# Designing a minibinder for TrmJ

The target is tRNA (cytidine/uridine-2'-O-)-methyltransferase TrmJ from a Spirochaetales bacterium.

Target sequence: MEFRFILVEPSVPENVGSVARALKTFGFHSLSIVNSEVHKEEKAQWVAHGSREILQQAMVYATVKEAVEGLDFVVATTARRRTLHHDYHTPRELRRLIGEKEGTIHRVGLLFGREESGLTNEELAVAHCLSTIPLVGAYPSLNLAQAVLVYAYELSPIQVTGSKAGETGTGGGQPGGSLPTYQVLHKRVRRIFERIGLGGENLVGRRLLERLALLSSSDLRLVHSLCTRVEKSLALEEEGRE

Starting binder: MSKEELVKKLAKKFGFDEDEVRKVVDYLDKKGYLDESNLDREEIIEMAKLIVLFASTGDIEQAFKIYENYFKN

This is the structural model for those sequences.
């Protein structure tokens, strides 16, 4: 598994410098930043210290959509429950879910929102699943760098390391055999739902798309088979008389 | 290995600031958690977690509370 940590509009240079330290501590090097350059400020570079190369090599994007392009699975982190989402996975549960999709996901993105306001609903909608850190009530809230540290700690056992990580980073992974990526399946299911009246704001369609994140690679093969049969049926119906 | 040797080893291995590492090492020594003569890899990783938390909070007591609640194995 190759991971990209994506900070959306970070505003505090010290937080971004601390993020670089957290990533390097657990062997992550891929940092992406959306619509901010605070990582270039002296305070961020100073706080990063021996991890400055992570900031200097950080990829900068104008939008979240651009930052997640080419990723197979996208997770949004949030401190709050949102009205339109029911499944919130802890960092430990997220590690399990990602590990069970081996073969269908190779590049995973984690989105971290703005220090004061988090991610917008539009930004959350880009993600395939949501994750939240369970907090003990009397303790302080976690800042951006501390949240990143939790995920870097939990995900480090399943990341690609060493020479294989370097090779994967330059070429991108290919699934073994004929498995399509999770992103491809998710889009396929969404298109079918739009055709059969479960698209857009339909609660059943939204809930089913959210539940896809629970499925292992072997279960996802069954969904692909179902999609094939439904697509054939829809195509035959459209060809009808004429 | 001396405490100062440990400080320099951790700072070099992880790219940490030596003064921050020293403050954490001194804190752990005062609490009786430090056996600087023989640290295994897992203990070094646990110290690294606490050092990153100290760097982000600026408060070693707060960092240790967060460490105990979220990061301790």
């Amino acid at each position: 598994m190759e991971f990209r940590f994506i900070l959306v509009e970070p505003s505090v240079p010290e937080n971004v410098g601390s993020v670089a330290r957290a990533l390097k501590t657990f062997g992550f090097h891929s940092l992406s930043i959306v619509n901010s350059e605070v990582h270039k400020e002296e305070k961020a570079q100073w706080v990063a210290h021996g991890s400055r190369e992570i900031l200097q090599q950080a990829m900068v994007y104008a939008t979240v959509k651009e930052a997640v392009e080419g990723l197979d699975f996208v997770v949004a982190t949030t401190a709050r429950r949102r009205t339109l989402h029911h499944d919130y996975h802890t960092p430990r549960e997220l590690r399990r879910l990602i590990g069970e999709k081996e073969g269908t996901i190779h590049r995973v993105g984690l989105l971290f929102g703005r220090e004061e306001s988090g991610l917008t609903n539009e930004e959350l909608a880009v993600a395939h699943c949501l994750s939240t850190i369970p907090l003990v009530g009397a303790y302080p809230s976690l800042n951006l760098a501390q949240a990143v540290l939790v995920y870097a700690y939990e995900l480090s056992p399943i990341q690609v390391t060493g020479s294989k990580a370097g090779e994967t980073g330059t070429g991108g992974g290919q699934p073994g055999g004929s498995l399509p990526t999770y992103q491809v399946l998710h889009k396929r299911v969404r298109r079918i739902f739009e055709r059969i009246g479960l698209g857009g704001e339909n609660l059943v369609g939204r809930r089913l798309l959210e539940r896809l994140a629970l499925l292992s690679s072997s279960d996802l093969r069954l969904v692909h088979s179902l999609c094939t049969r439904v697509e054939k049926s829809l195509a035959l119906e459209e060809e009808g008389r004429e | 290995m001396s405490k100062e040797e440990l400080v320099k080893k951790l700072a070099k291995k992880f790219g940490f600031d030596e003064d921050e590492v020293r403050k954490v090492v001194d804190y752990l020594d005062k609490k009786g958690y430090l056996d600087e003569s023989n640290l295994d890899r897992e203990e070094i990783i646990e110290m690294a977690k606490l050092i990153v938390l100290f760097a982000s909070t600026g408060d070693i007591e707060q960092a240790f509370k967060i460490y105990e609640n979220y990061f301790k194995n």

All structures and binding effects here come from computation rather than measurement.

## 1. Positions 15, 49 and 55

Q: How does the starting binder respond to Gly15 to Val and Ala55 to Gln in its loops, plus Lys49 to Gln in helix 3?

A: Predicted binding is weaker. Neither design can be placed reliably on the target, so contacts offer no explanation. The starting binder remains the incumbent.

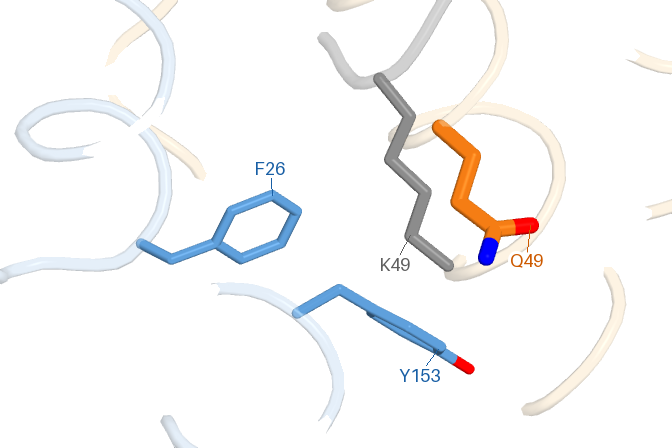
The binder's Lys49 to Gln near target Phe26 and Tyr153, with the old side chain gray, the new one orange and target residues blue. The close-ups each come from a single predicted structure, whose polar contacts are dashed; the text follows the consensus of the predictions, so the two can differ.

## 2. Position 69

Q: What does Asn69 to Pro do in binder helix 4?

A: It is predicted to weaken binding and is dropped. The placement is still uncertain, though proline lacks a backbone amide hydrogen and may disrupt the helix.

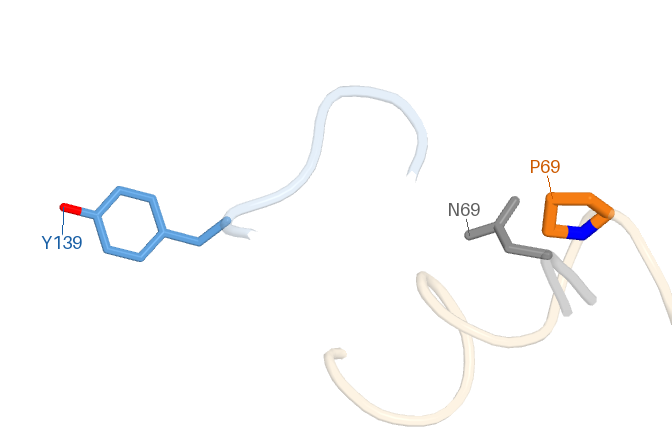
Asn69 to Pro, with target Tyr139.

## 3. Position 56

Q: What follows from Ser56 to Thr in a binder loop?

A: Predicted binding is stronger, and this mutant becomes the incumbent. The binder now has a credible placement, with Thr56 hydrogen-bonding to the target's Gln146 and resting against it. Threonine keeps serine's hydroxyl and adds a methyl group, which may improve the fit or steady the loop.

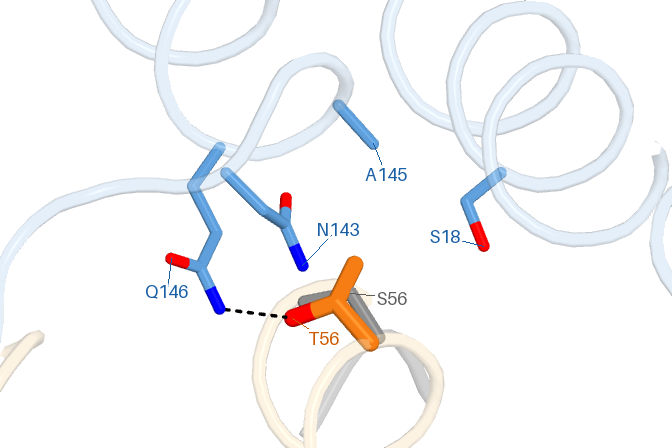
Ser56 to Thr, with target Ser18, Asn143, Ala145 and Gln146.

## 4. Position 54

Q: How does Phe54 to Leu, in binder helix 3, compare with the incumbent?

A: It is predicted to strengthen binding greatly and is kept. Neither side chain touches the target consistently here, so contacts do not explain the gain. The smaller leucine might help the binder's own helices fit together.

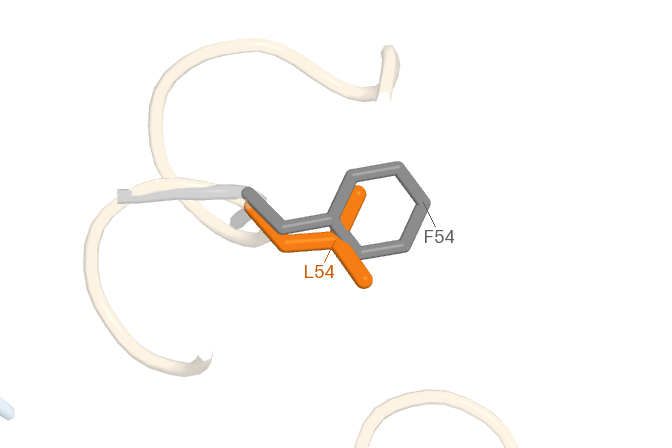
Phe54 to Leu, with no target residue near enough to draw.

## 5. Positions 56, 68 and 69

Q: What happens when Thr56 to Ser joins Glu68 to Gln and Asn69 to Leu in helix 4?

A: The combination is computed to be highly unfavorable and is discarded. Ser56 retains the hydrogen bond to the target's Gln146 but loses the close packing, consistent with a role for threonine's methyl. Position 68 has no lasting contact either way. Leu69 keeps the target's Val136 and reaches its Tyr139, as does binder Lys65, so added contacts need not bring improvement. The loss cannot be assigned to one mutation.

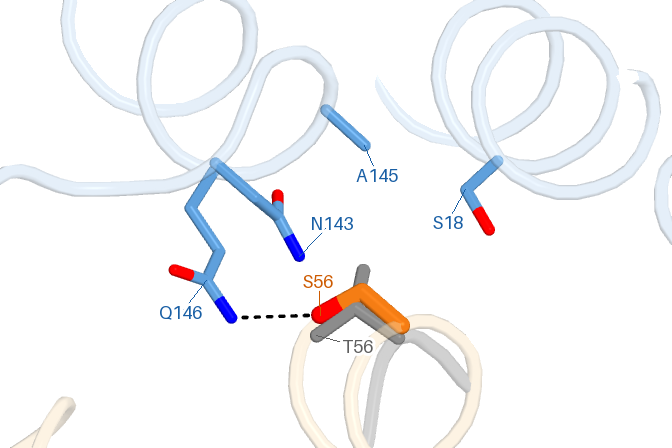
Thr56 to Ser, with target Ser18, Asn143 and Gln146.

## 6. Positions 20, 52 and 69

Q: Consider Glu20 to Phe in helix 2, Val52 to Glu in helix 3 and Asn69 to Ser. What is the effect?

A: Predicted binding is much weaker, and the incumbent stays. The mutant has no dependable placement. Phenylalanine cannot reproduce Glu20's salt bridge to the target's Arg21, and glutamate puts a charge where Val52 lies against the target's Ala22, Thr25 and Leu149. Either could be costly, as could shortening Asn69 beside target Val136.

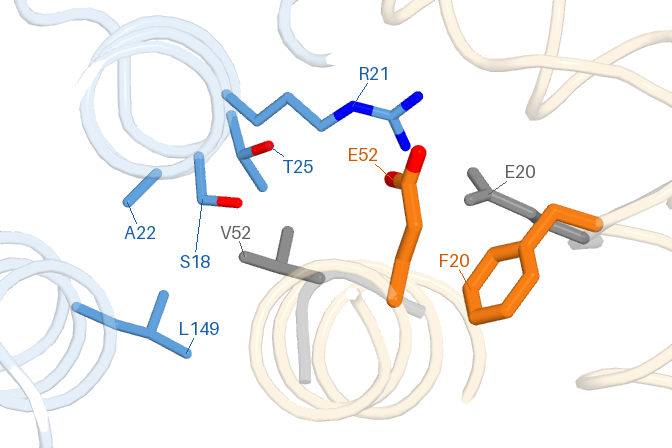
Val52 to Glu and Glu20 to Phe, overlaid on the earlier design's pose, with target Arg21, Ala22, Thr25 and Leu149.

## 7. Positions 49, 56 and 69

Q: How does a mutant with Lys49 to Trp, Thr56 to Lys and Asn69 to His fare?

A: These mutations are predicted to weaken binding sharply and are not kept. In the incumbent, the three positions touch the target's Tyr153, Gln146 and Val136, respectively, while the mutant's position on the target is unresolved. Bulky tryptophan or a long, charged replacement for threonine may fit poorly, but neither is tested alone.

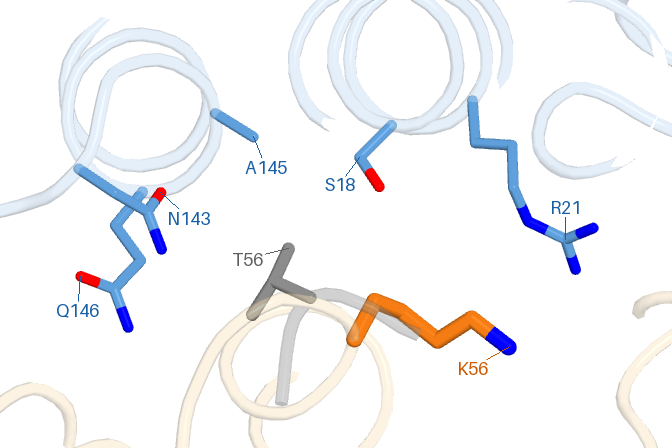
Thr56 to Lys, with target Ser18, Arg21, Asn143 and Gln146.

## 8. Position 14

Q: What is the effect of Phe14 to His in binder helix 1?

A: Predicted binding is far weaker, so the incumbent stands. Phe14 leans on the target's Thr25, whereas His14 holds no steady contact. Binder Val52 also loses target Thr25, and binder Ala55 loses target Arg21. In this background, the smaller, more polar ring seems to loosen the surrounding interface.

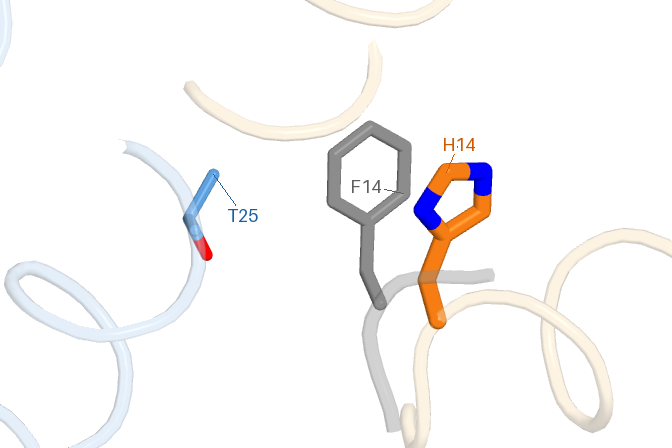
Phe14 to His, with target Thr25.

## 9. Positions 14, 40 and 69

Q: What about Phe14 to His together with Asp40 to Tyr, in a loop, and Asn69 to Leu?

A: This set is computed to be highly favorable, and all three mutations enter the incumbent. His14 now sits against the target's Thr25, Leu69 offers a nonpolar partner to its Val136, and Tyr40, like the aspartate, makes no persistent contact.

The interface also shifts. The backbone of binder Gly15 gains a hydrogen bond to target His49, binder Lys49 moves from target Tyr153 to Thr25, and binder Leu50 replaces Ile45 against target Phe26. Binder Val52 leaves target Ala22. Since His14 and Leu69 each appear in earlier losing mutants, their effects seem to depend on context, and no single mutation earns the credit.

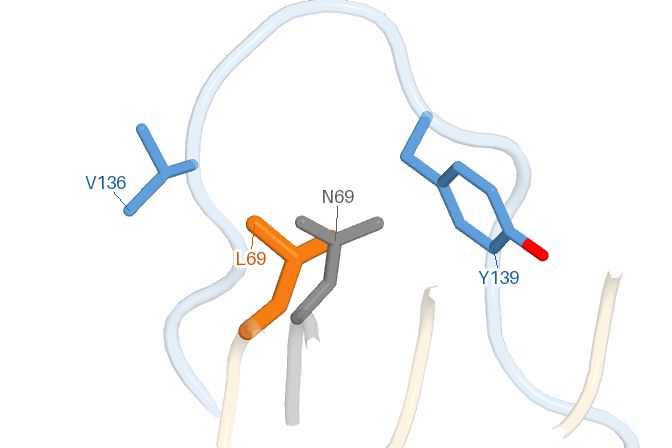
Asn69 to Leu, with target Val136 and Tyr139.

## 10. Positions 16, 53 and 70

Q: What results from Phe16 to His in a loop, Leu53 to Ile in helix 3 and Tyr70 to Val in helix 4?

A: Predicted binding is weaker, and the mutant is set aside. His16 hydrogen-bonds to the target's Arg21 and Thr25, improving on phenylalanine's marginal contacts. However, Ile53 loses those same residues, keeping only target Leu149. Val70 gives up target Ile133 and merely brushes Leu142 and Val150. Binder Gly15 and Leu54 lose backbone hydrogen bonds to target His49 and Gln146, and binder Lys49 leaves target Thr25. Together these losses plausibly outweigh the new bonds.

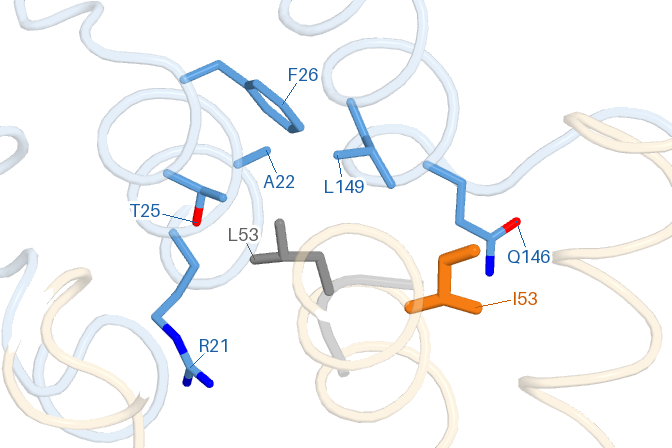
Leu53 to Ile, with target Arg21, Thr25 and Leu149.

## 11. Positions 46, 49 and 65

Q: How do Glu46 to Tyr and Lys49 to Leu in helix 3, with Lys65 to Gln in helix 4, affect the design?

A: They are predicted to weaken binding markedly, leaving the incumbent unchanged. No reliable bound arrangement emerges. Beforehand, Glu46 only grazes the target's Phe26 and Tyr153, Lys49 lies along its Thr25 and Phe26, and Lys65 has no stable contact. Lysine's long, flexible chain may suit position 49, though every replacement there comes with other mutations.

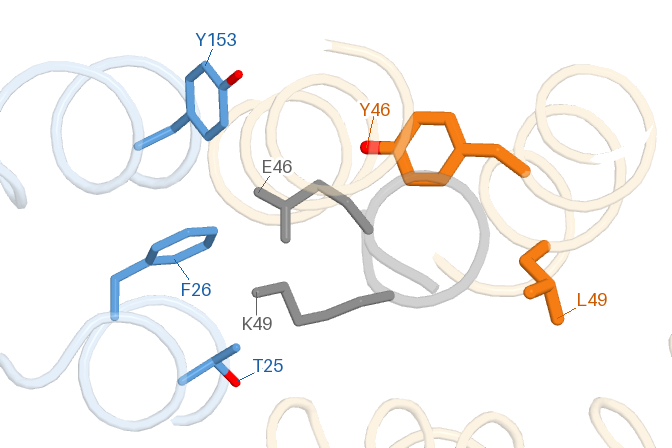
Lys49 to Leu and Glu46 to Tyr, overlaid on the earlier design's pose, with target Thr25, Phe26 and Tyr153.

## 12. Position 69

Q: What does Leu69 to Lys do on its own?

A: Predicted binding is essentially unchanged, and Leu69 stays. Both residues contact the target's Val136. Lysine's hydrocarbon stem can probably stand in for leucine while its charge faces solvent.

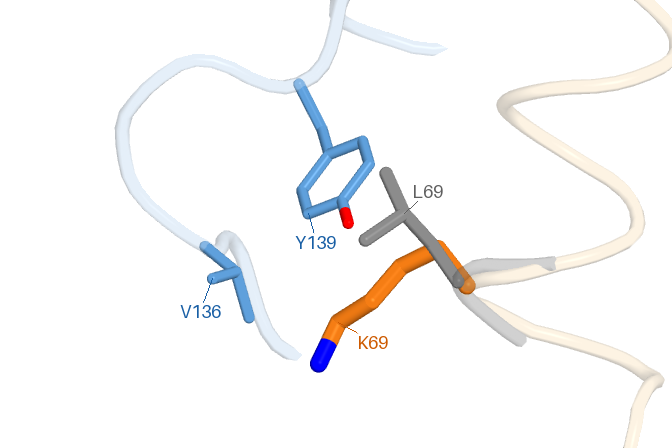
Leu69 to Lys, with target Val136 and Tyr139.

## 13. Position 62

Q: How does Gln62 to Asn, in binder helix 4, turn out?

A: It is computed to be about neutral and is not adopted. The shorter amide turns a glancing contact with the target's Gln146 into a hydrogen bond. Binder Ile66 also reaches that residue, and binder Tyr70 touches and hydrogen-bonds to target Glu154. Binder Leu50 loses target Leu149, however, which may offset these gains.

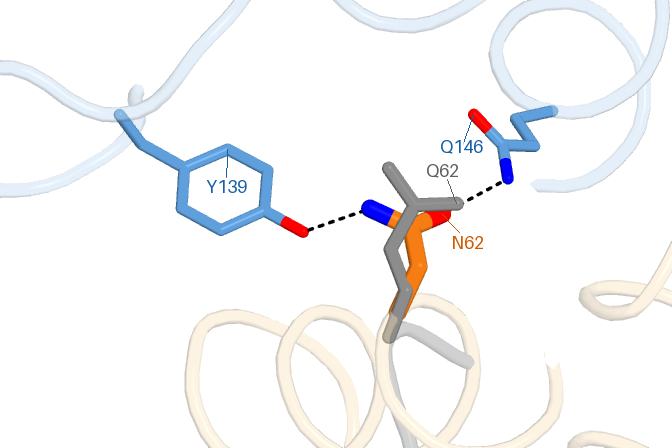
Gln62 to Asn, with target Tyr139 and Gln146.

## 14. Positions 52, 53 and 66

Q: What comes of Val52 to Gln and Leu53 to Phe in helix 3, plus Ile66 to Met in helix 4?

A: Predicted binding is much weaker, and the mutations are rejected. The mutant cannot be positioned with confidence. In the incumbent, Val52 skims the target's Arg21, Leu53 nestles among its Arg21, Thr25 and Leu149, and Ile66 meets its Leu142. Taken with the isoleucine mutant, this suggests that position 53 needs leucine's shape, although neither replacement is isolated.

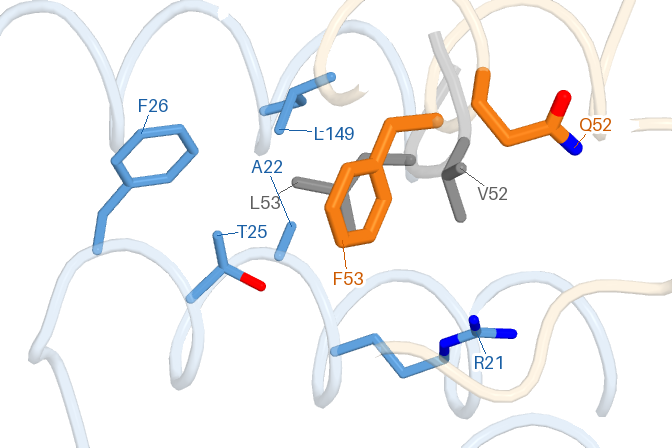
Leu53 to Phe and Val52 to Gln, with target Arg21, Thr25, Phe26 and Leu149.

## 15. Position 71

Q: What is the effect of Phe71 to Tyr in binder helix 4?

A: The mutation is computed to be very unfavorable, so Phe71 stays. Its ring rests on the target's Leu149, Val150 and Tyr153, while the tyrosine mutant has no trustworthy placement. The added hydroxyl probably crowds this largely nonpolar patch or is buried without a partner.

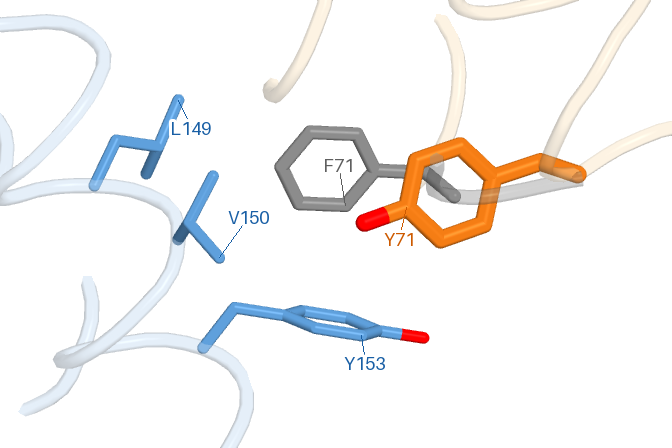
Phe71 to Tyr, overlaid on the earlier design's pose, with target Leu149, Val150 and Tyr153.

## What the target favors

The best design is mutant 9, which carries Phe14 to His, Asp40 to Tyr, Phe54 to Leu, Ser56 to Thr and Asn69 to Leu. Its interface is modelled with confidence, and its predicted binding is far stronger than at the start.

Final binder: MSKEELVKKLAKKHGFDEDEVRKVVDYLDKKGYLDESNLYREEIIEMAKLIVLLATTGDIEQAFKIYELYFKN

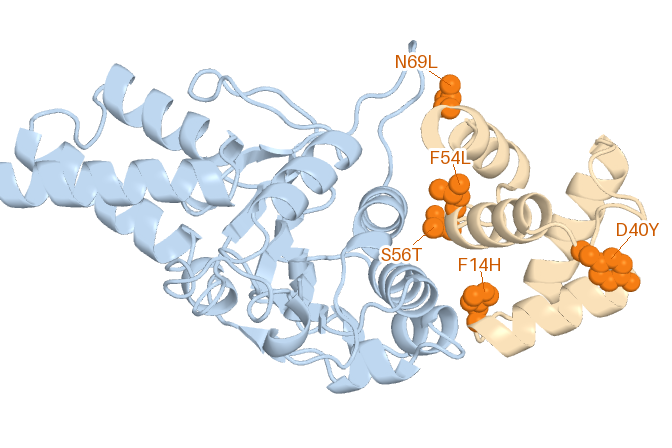
The final complex, with the target pale blue, the binder pale orange and side chains that differ from the start as orange spheres.

The predictions favor nonpolar side chains against the target's helices: binder Leu50, Leu53, Leu54 and Phe71 gather around target Leu149, with Leu50 also reaching Phe26 and Tyr153. Binder His14 and Lys49 cover target Thr25. On the target's loops, binder Ile66 meets Leu142, Tyr70 meets Ile133, and either leucine or lysine at position 69 serves for Val136.

Polar contacts complete the modelled interface. Acidic binder Glu20 pairs with target Arg21, the binder's Gly15 backbone bonds to target His49 and Gly50, and its Leu54 backbone bonds to target Gln146. Small, hydroxyl-bearing binder Thr56 now touches target Ser18 and hydrogen-bonds to Asn143.

The predictions argue against tyrosine at binder position 71, proline at 69 and a return to phenylalanine at 54. Less certainly, since those mutations come in groups, they discourage replacing Glu20, Lys49, Val52 or Leu53. They favor preserving close packing over trading it for extra hydrogen bonds.